A glutamate on a strand of the target, an N-acetylmuramoyl-L-alanine amidase from Clostridioides, gave this site its character: it paired at once with a lysine and an arginine from the first helix of a 66-residue minibinder. All structures and binding effects described here were computed, not measured.

Target sequence: MKICITVGHSILKSGACTSANGVVNEYQYNKSLAPVLADTFRKEGHKADVIICPEKQFKTKSEEKSYKIPKVNSGGYDLLIELHLNSSGVGAFGTEVFYYSEKGKEYAQRVVDKLSKPFIRKKGDKEVGNRGVKLDKSLYILNSSKPTAILIESFFCDNKEDYEKAKKLGHEGIAKLIVEGVLNKNINNEGVKQMYKHTIIYDGEVDKLPATVVG

Starting binder sequence: QDEDDGDLSEDDLNLLAEEELLYKRFRAQARSAKGGELTEADMKRFRREFRQFLRRYRAERAAEQQ

Backbone model:
Amino acid sequence: MKICITVGHSILKSGACTSANGVVNEYQYNKSLAPVLADTFRKEGHKADVIICPEKQFKTKSEEKSYKIPKVNSGGYDLLIELHLNSSGVGAFGTEVFYYSEKGKEYAQRVVDKLSKPFIRKKGDKEVGNRGVKLDKSLYILNSSKPTAILIESFFCDNKEDYEKAKKLGHEGIAKLIVEGVLNKNINNEGVKQMYKHTIIYDGEVDKLPATVVG
Amino acid sequence: QDEDDGDLSEDDLNLLAEEELLYKRFRAQARSAKGGELTEADMKRFRREFRQFLRRYRAERAAEQQ
């Protein structure tokens, strides 16, 4: 497959970040994740491109759409994946994936089932944290893109426990789960498990934003 | 033809793109009436509530620009 990976949001000319900001900044987290995700697809024999809005060039947030959509629609991609982190302000947690088409729903379901696993908590006798898949025709990256598209809300950037779980996995662990969902197969099972057991001691960095960007 | 009753105008979609963070927070707070997974009825209620929020939000933005 040829995969397009887009990073949600940007940093405007004013220096304002248009993303959610919590214990981790959404844009900065996904900016560093996206190349790892692309490399993980490439290791599985796929083509992958990363599109990130240029920093400090746009006057308004609407230019993000005007920048990404033409590039997505002209690239001949089989699948578009846009990376986000969720935000609620009220302690919500877990993973959800949005789609537009029936083909997108198939990808979204497999991704949410794989990616949510680290974020599951017990509430009484139930496991909670797989927020499921949702059709959302209002999201421009889904409604204006030509390829089959999904939008991934990997975890809540304003939930400390979610972020701690993501940090333990590292970008490689998160990328592995996304790719396994997309491709519907286990990847690098033996090597990845050993590396995860023995080499995951990277604390995620929390990028700082100007206080005036919190929105 | 649309069974989802989620018809947003082109102007509403453009505003949503501008206010993507507010939409995300509103959407993340959507809850099932019974505390489980969101049903189609829950999603219809969510879309109605969001339209009301969006209308109120646009009115406040217009007043601030006066």

That glutamate was Glu153, and its binder partners were Lys24 and Arg27. Their helix ran across the site from target Ser138 and Tyr140 to the loop carrying Ser87 and Ser88. Each mutant was made from, and compared with, the working design, meaning the best sequence up to that point.

## Glu20→His

Glu20→His, in the binder's first helix, was predicted to destabilize the complex severely. The glutamate had rested against target His9 and Lys61 and formed a salt bridge with the lysine, despite lying near target Glu64 and Glu82. The mutant could not be placed reliably on the target. Histidine, being mostly neutral, probably gave up an attraction that outweighed the nearby repulsion.

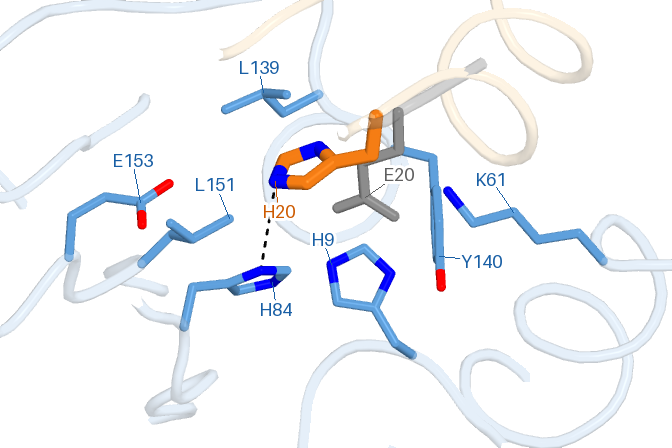
Glu20→His is shown with target residues including His9, Lys61 and His84, with the old side chain gray, the new one orange and the target's residues blue. Each close-up shows one of several predicted models, with close polar atoms joined by dashes; the text follows the consensus of the predictions, so the two can differ.

## Arg25→Tyr

A large predicted destabilization also followed Arg25→Tyr. The arginine, further along the same helix, had lain against target Ser87 and hydrogen-bonded to it. No dependable binding arrangement emerged for the mutant, so it is only an inference that a rigid ring suited this loop less than a flexible polar chain.

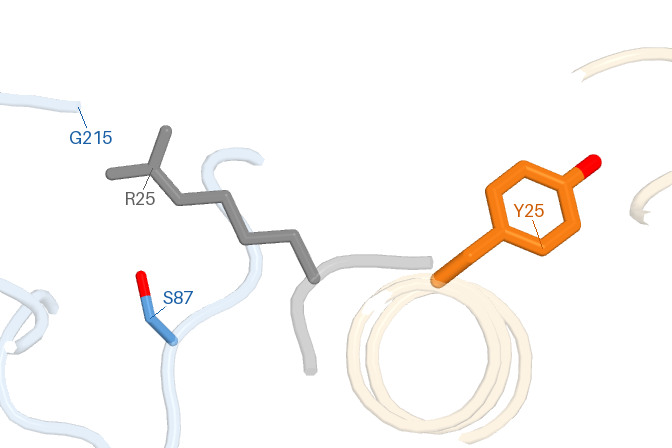
Arg25→Tyr is overlaid on the working design's pose, with target Ser87 and Gly215.

## Ala17→Phe

Ala17→Phe was predicted to stabilize the complex and entered the working design. Alanine had touched only target Tyr140, whereas phenylalanine also reached Lys61 and Ser62 and gained a backbone hydrogen bond with Lys61. The ring plausibly covered surface that a methyl group left open. Among other shifts, binder Glu18 and Glu20 gained hydrogen bonds with target Lys61 and His9 respectively, while binder Tyr23 lost its bond to target Ser138.

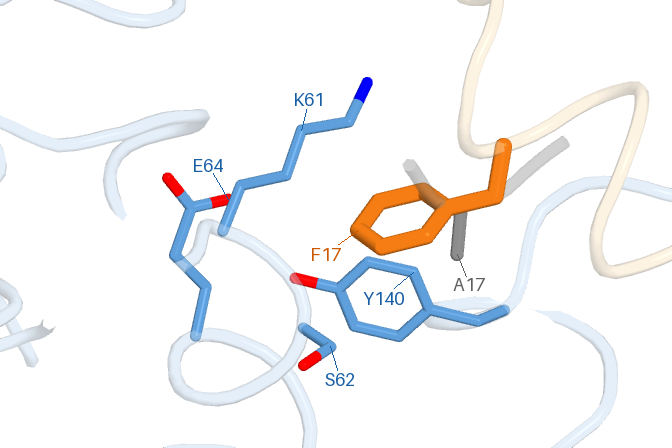
Ala17→Phe is shown with target Lys61, Ser62, Glu64 and Tyr140.

## Glu20→Asp/Glu49→Gln

Together, Glu20→Asp/Glu49→Gln were predicted to destabilize the complex greatly. Binder Glu20 had hydrogen-bonded to target His9 and paired with Lys61, while Glu49, in the binder's second helix, had no lasting contact with the target. The mutant's placement was uncertain. Aspartate keeps the charge but is a methylene shorter, so lost reach is a reasonable explanation, although neither replacement was tested alone.

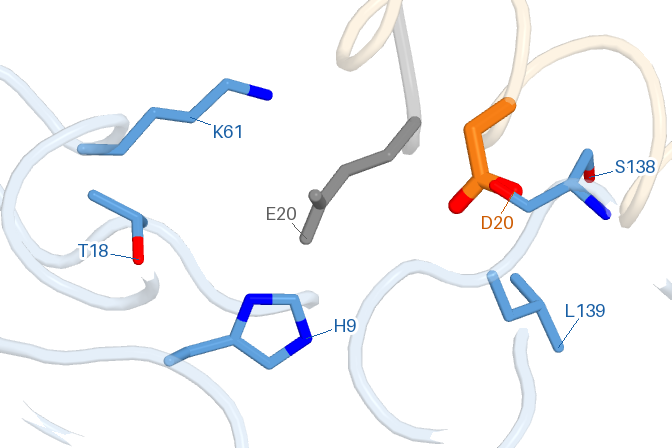
Glu20→Asp is overlaid on the working design's pose, near target His9, Thr18 and Lys61.

## Glu19→Trp

With Glu19→Trp, the complex was predicted to be strongly destabilized. This first-helix glutamate had only grazed target Lys61, and the mutant gave no trustworthy model of the bound state. So slight a contact does not explain so large an effect.

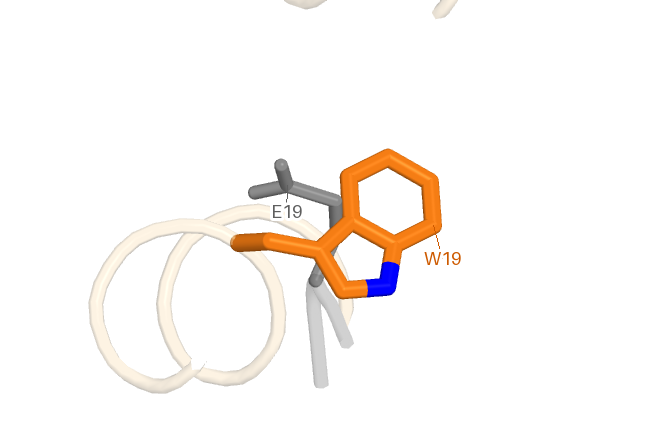
Glu19→Trp is shown with no target residue near enough to be drawn.

## Arg31→Gln

The replacement Arg31→Gln was predicted to stabilize the complex and was carried forward. Arginine, late in the first helix, had found no consistent partner. Glutamine settled against target Arg131 and hydrogen-bonded to its backbone and to target Lys134, although binder Glu20 lost its hydrogen bond to target His9. A neutral amide probably suited this basic patch better than another positive charge.

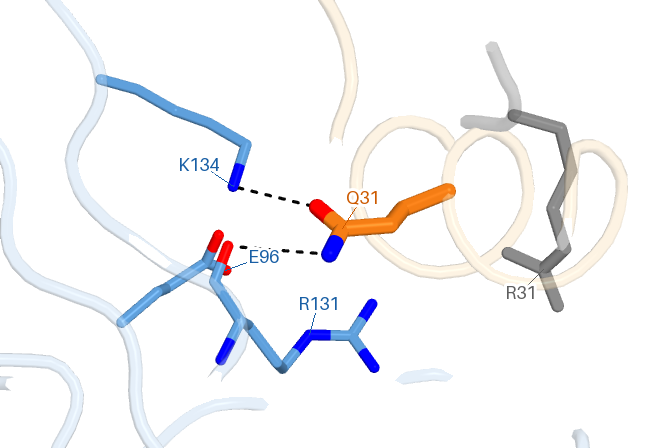
Arg31→Gln is shown with target Glu96, Arg131 and Lys134.

## Ala28→Asn

Ala28→Asn left the predicted stability about unchanged, and alanine stayed. Like alanine, asparagine sat against target Ser88 and Phe156 and bonded to Arg131, and it added hydrogen bonds to Asn86 and the Ser87 backbone. Meanwhile, binder Arg27 traded its salt bridges with target Asp136 and Glu153 for a pairing with Glu96. That exchange, or the cost of stripping water from the amide, may have cancelled the gains.

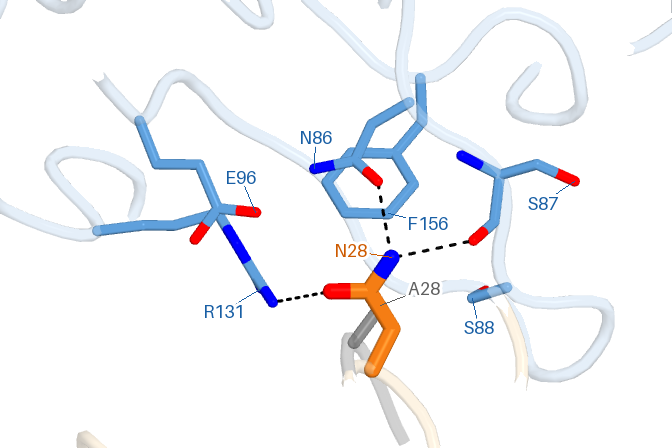
Ala28→Asn is shown among target residues including Asn86, Ser87, Ser88, Arg131 and Phe156.

## Leu13→Val

Leu13→Val was predicted to destabilize the complex and was not kept. Both side chains, early in the first helix, leaned on target Ser138, so the contacts offer little explanation. Valine is shorter and its β-branching is less favorable in a helix, either of which could have contributed.

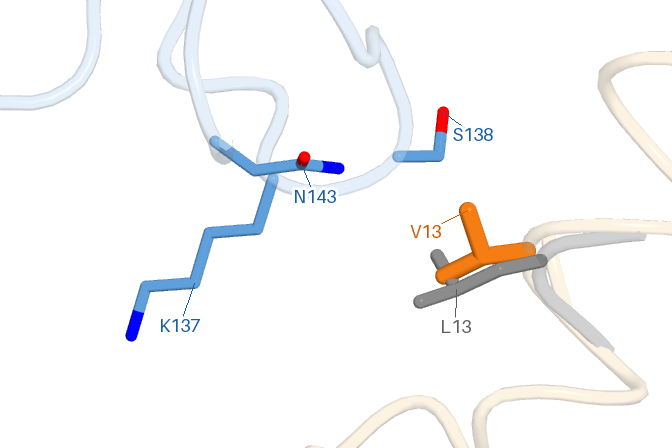
Leu13→Val is shown with target Lys137, Ser138 and Asn143.

## Glu20→Thr/Arg25→Ser

The prediction for Glu20→Thr/Arg25→Ser was a sharply destabilized complex. Binder Glu20 had met target His9 and Lys61, and binder Arg25 had lain along target Ser87 and Ser88. With both shortened, no credible bound position was found. Loss of the Lys61 salt bridge would fit the earlier results at position 20, but the serine's share cannot be separated.

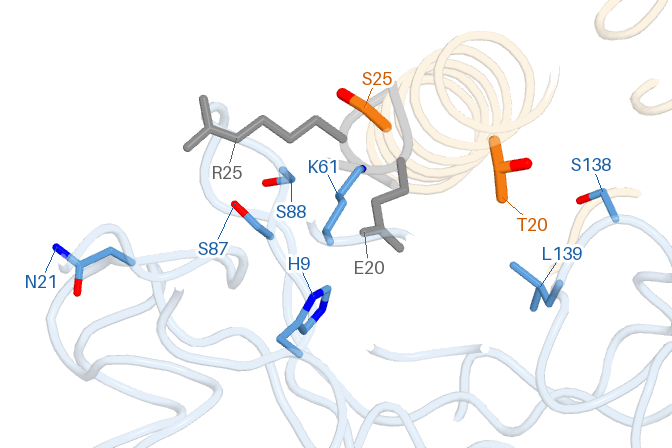
Glu20→Thr/Arg25→Ser is overlaid on the working design's pose, near target His9, Lys61, Ser87 and Ser88.

## Leu21→Ala

Leu21→Ala was predicted to destabilize the complex by a wide margin. From the middle of the first helix, leucine had covered target loop residues Ser19 and Ala20. Alanine merely brushed them and nearby His9 and Thr18, and binder Phe17 and Glu18 lost their backbone hydrogen bonds with target Lys61. Leucine's nonpolar bulk appeared to help seat this stretch of helix.

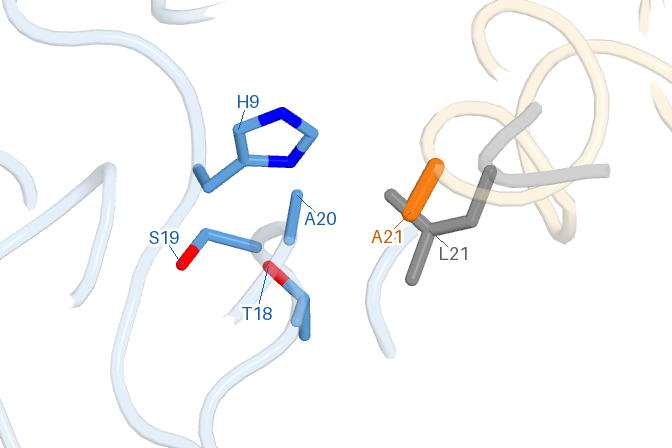
Leu21→Ala is shown with target His9, Thr18, Ser19 and Ala20.

## Phe17→Leu

The Phe17→Leu mutant was predicted to form a less stable complex, so phenylalanine remained. Leucine still contacted target Lys61, Ser62 and Tyr140 and even reached Lys65, but binder Glu18 lost its backbone hydrogen bond with Lys61. Since phenylalanine outranked both alanine and leucine, a broad aromatic face probably fitted this surface better than an aliphatic group.

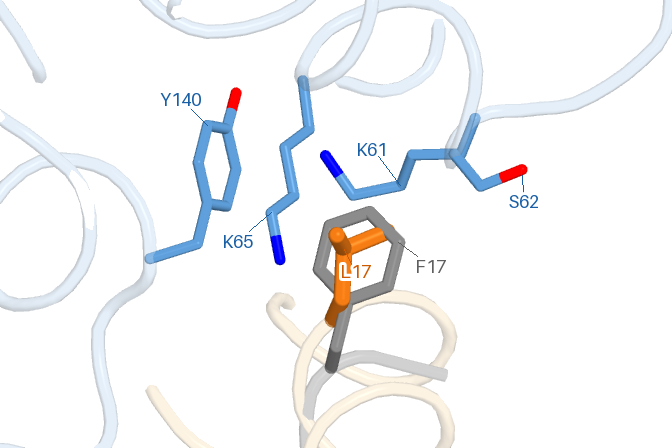
Phe17→Leu is shown with target Lys61, Ser62, Lys65 and Tyr140.

## Gln31→Trp/Glu37→Thr

Gln31→Trp/Glu37→Thr was predicted to destabilize the complex. Tryptophan lay against target Lys134 but lacked glutamine's hydrogen bonds to that residue and to the Arg131 backbone. In the binder's loop, Glu37 had rested on target Arg131, whereas threonine only skimmed Tyr99 and Lys105. Binder Arg47 also lost a salt bridge with target Asp136. Either replacement could have been responsible, and neither was retained.

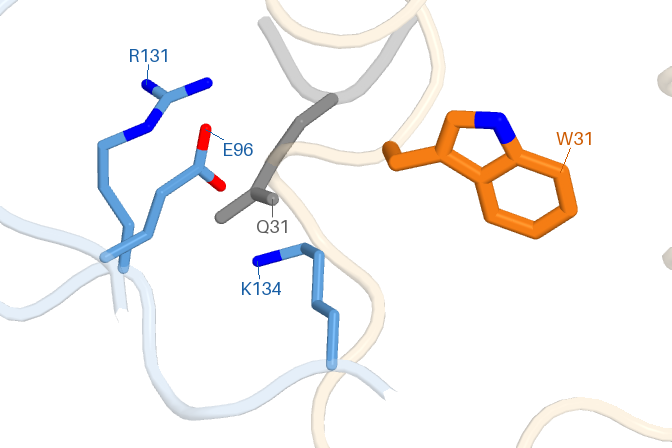
Gln31→Trp is shown with target Glu96, Arg131 and Lys134.

## Leu13→Tyr

Destabilization was also predicted for Leu13→Tyr. Tyrosine met target Ser138 just as leucine had, and no contact changed elsewhere, leaving the cause unresolved. With both a smaller and a larger residue ranking lower, leucine may have offered the better balance of shape and helix preference.

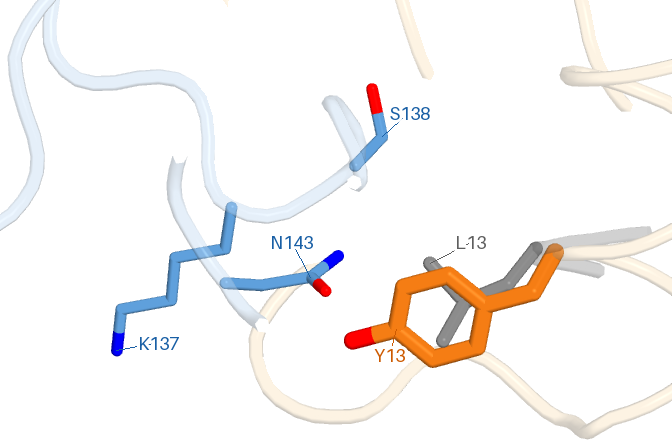
Leu13→Tyr is shown with target Lys137, Ser138 and Asn143.

## Lys24→Tyr

Lys24→Tyr was predicted to destabilize the complex heavily. The lysine had formed salt bridges with target Glu26 and Glu153, hydrogen-bonded to the Leu85 backbone and run alongside Asn86. The mutant could not be positioned with confidence. Tyrosine has neither the positive charge nor the slender shape of lysine, and this acidic part of the site probably favored both.

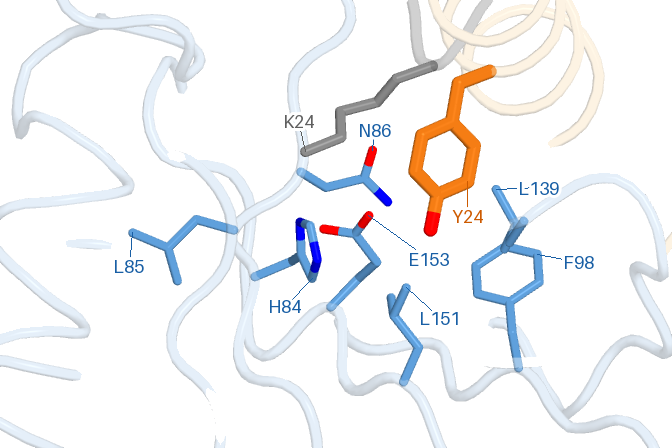
Lys24→Tyr is overlaid on the working design's pose, near target His84, Leu85, Asn86 and Glu153.

## Arg25→Gln/Ser32→Asp

In combination, Arg25→Gln/Ser32→Asp were predicted to stabilize the complex, and both joined the working design. Glutamine stayed against target Ser87 and Ser88 and added a hydrogen bond to Ser87. Serine had scarcely reached target Ala92 and Arg131, whereas aspartate formed a salt bridge with that arginine. Binder Arg27 also gained a salt bridge with target Glu96. Both replacements made chemical sense, but neither was isolated, so the credit belongs to the pair.

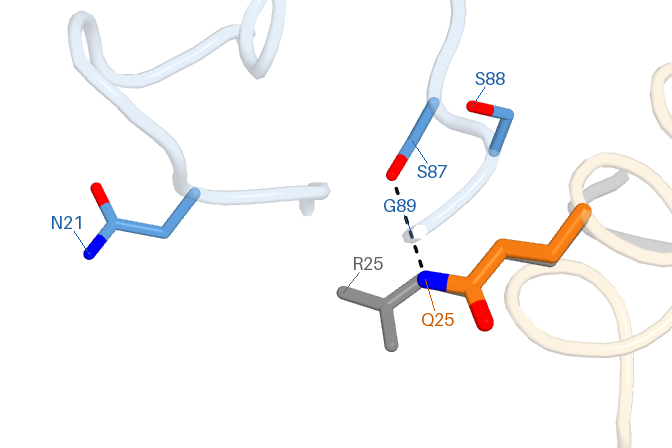
Arg25→Gln is shown with target Asn21, Ser87, Ser88 and Gly89.

## Tyr23→Glu/Gln29→Arg

A large loss of predicted stability came with Tyr23→Glu/Gln29→Arg. Tyrosine had hydrogen-bonded to target Asp136, and glutamate instead put a negative charge beside it. Arginine preserved glutamine's bond to the target Ser88 backbone and added contact with Val90. Further away, binder Leu8 and Leu13 came off target Ser138. Repulsion at Asp136 seemed the likelier cause, although the replacements were only tested together.

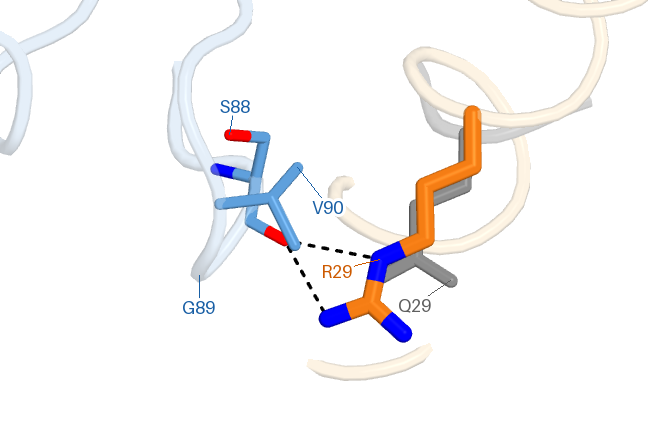
Gln29→Arg is shown with target Ser88, Gly89 and Val90.

## The resulting design and the site's preferences

The best design overall carried Ala17→Phe/Arg25→Gln/Arg31→Gln/Ser32→Asp. It was predicted to form a far more stable complex than the starting binder, and its interface was modelled with confidence.

Final binder sequence: QDEDDGDLSEDDLNLLFEEELLYKQFRAQAQDAKGGELTEADMKRFRREFRQFLRRYRAERAAEQQ

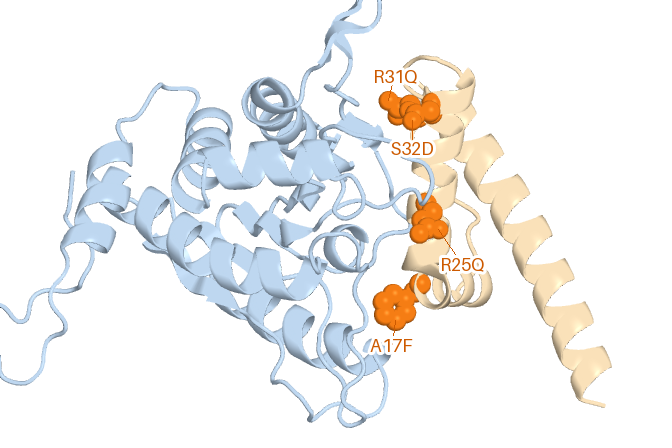
The whole final complex is shown with the target pale blue, the binder pale orange and the side chains that differ from the start as orange spheres.

The predictions favored an interface carried by the binder's first helix, with charges matched to the target along its length. These were glutamate at 20 for target Lys61 and lysine at 24 for Glu26 and Glu153, while binder Arg27, never replaced, paired with Glu96 and Glu153. Among nonpolar side chains, they favored leucine at 13 against target Ser138, phenylalanine at 17 beside Tyr140, and leucine at 21 over Ser19 and Ala20.

Later in the helix, the models preferred a neutral hydrogen-bonding glutamine at 31 for target Arg131 and Lys134. They also preferred, as a pair, glutamine at 25 by target Ser87 and aspartate at 32 by Arg131. Position 28 accepted alanine or asparagine.

The predictions argued against replacing binder Glu20 or Lys24, trimming Leu21, or introducing tryptophan at 19 or tyrosine at 25. On the weaker evidence of paired replacements, they also favored keeping tyrosine rather than an acid at 23, facing target Asp136, and avoiding tryptophan at 31.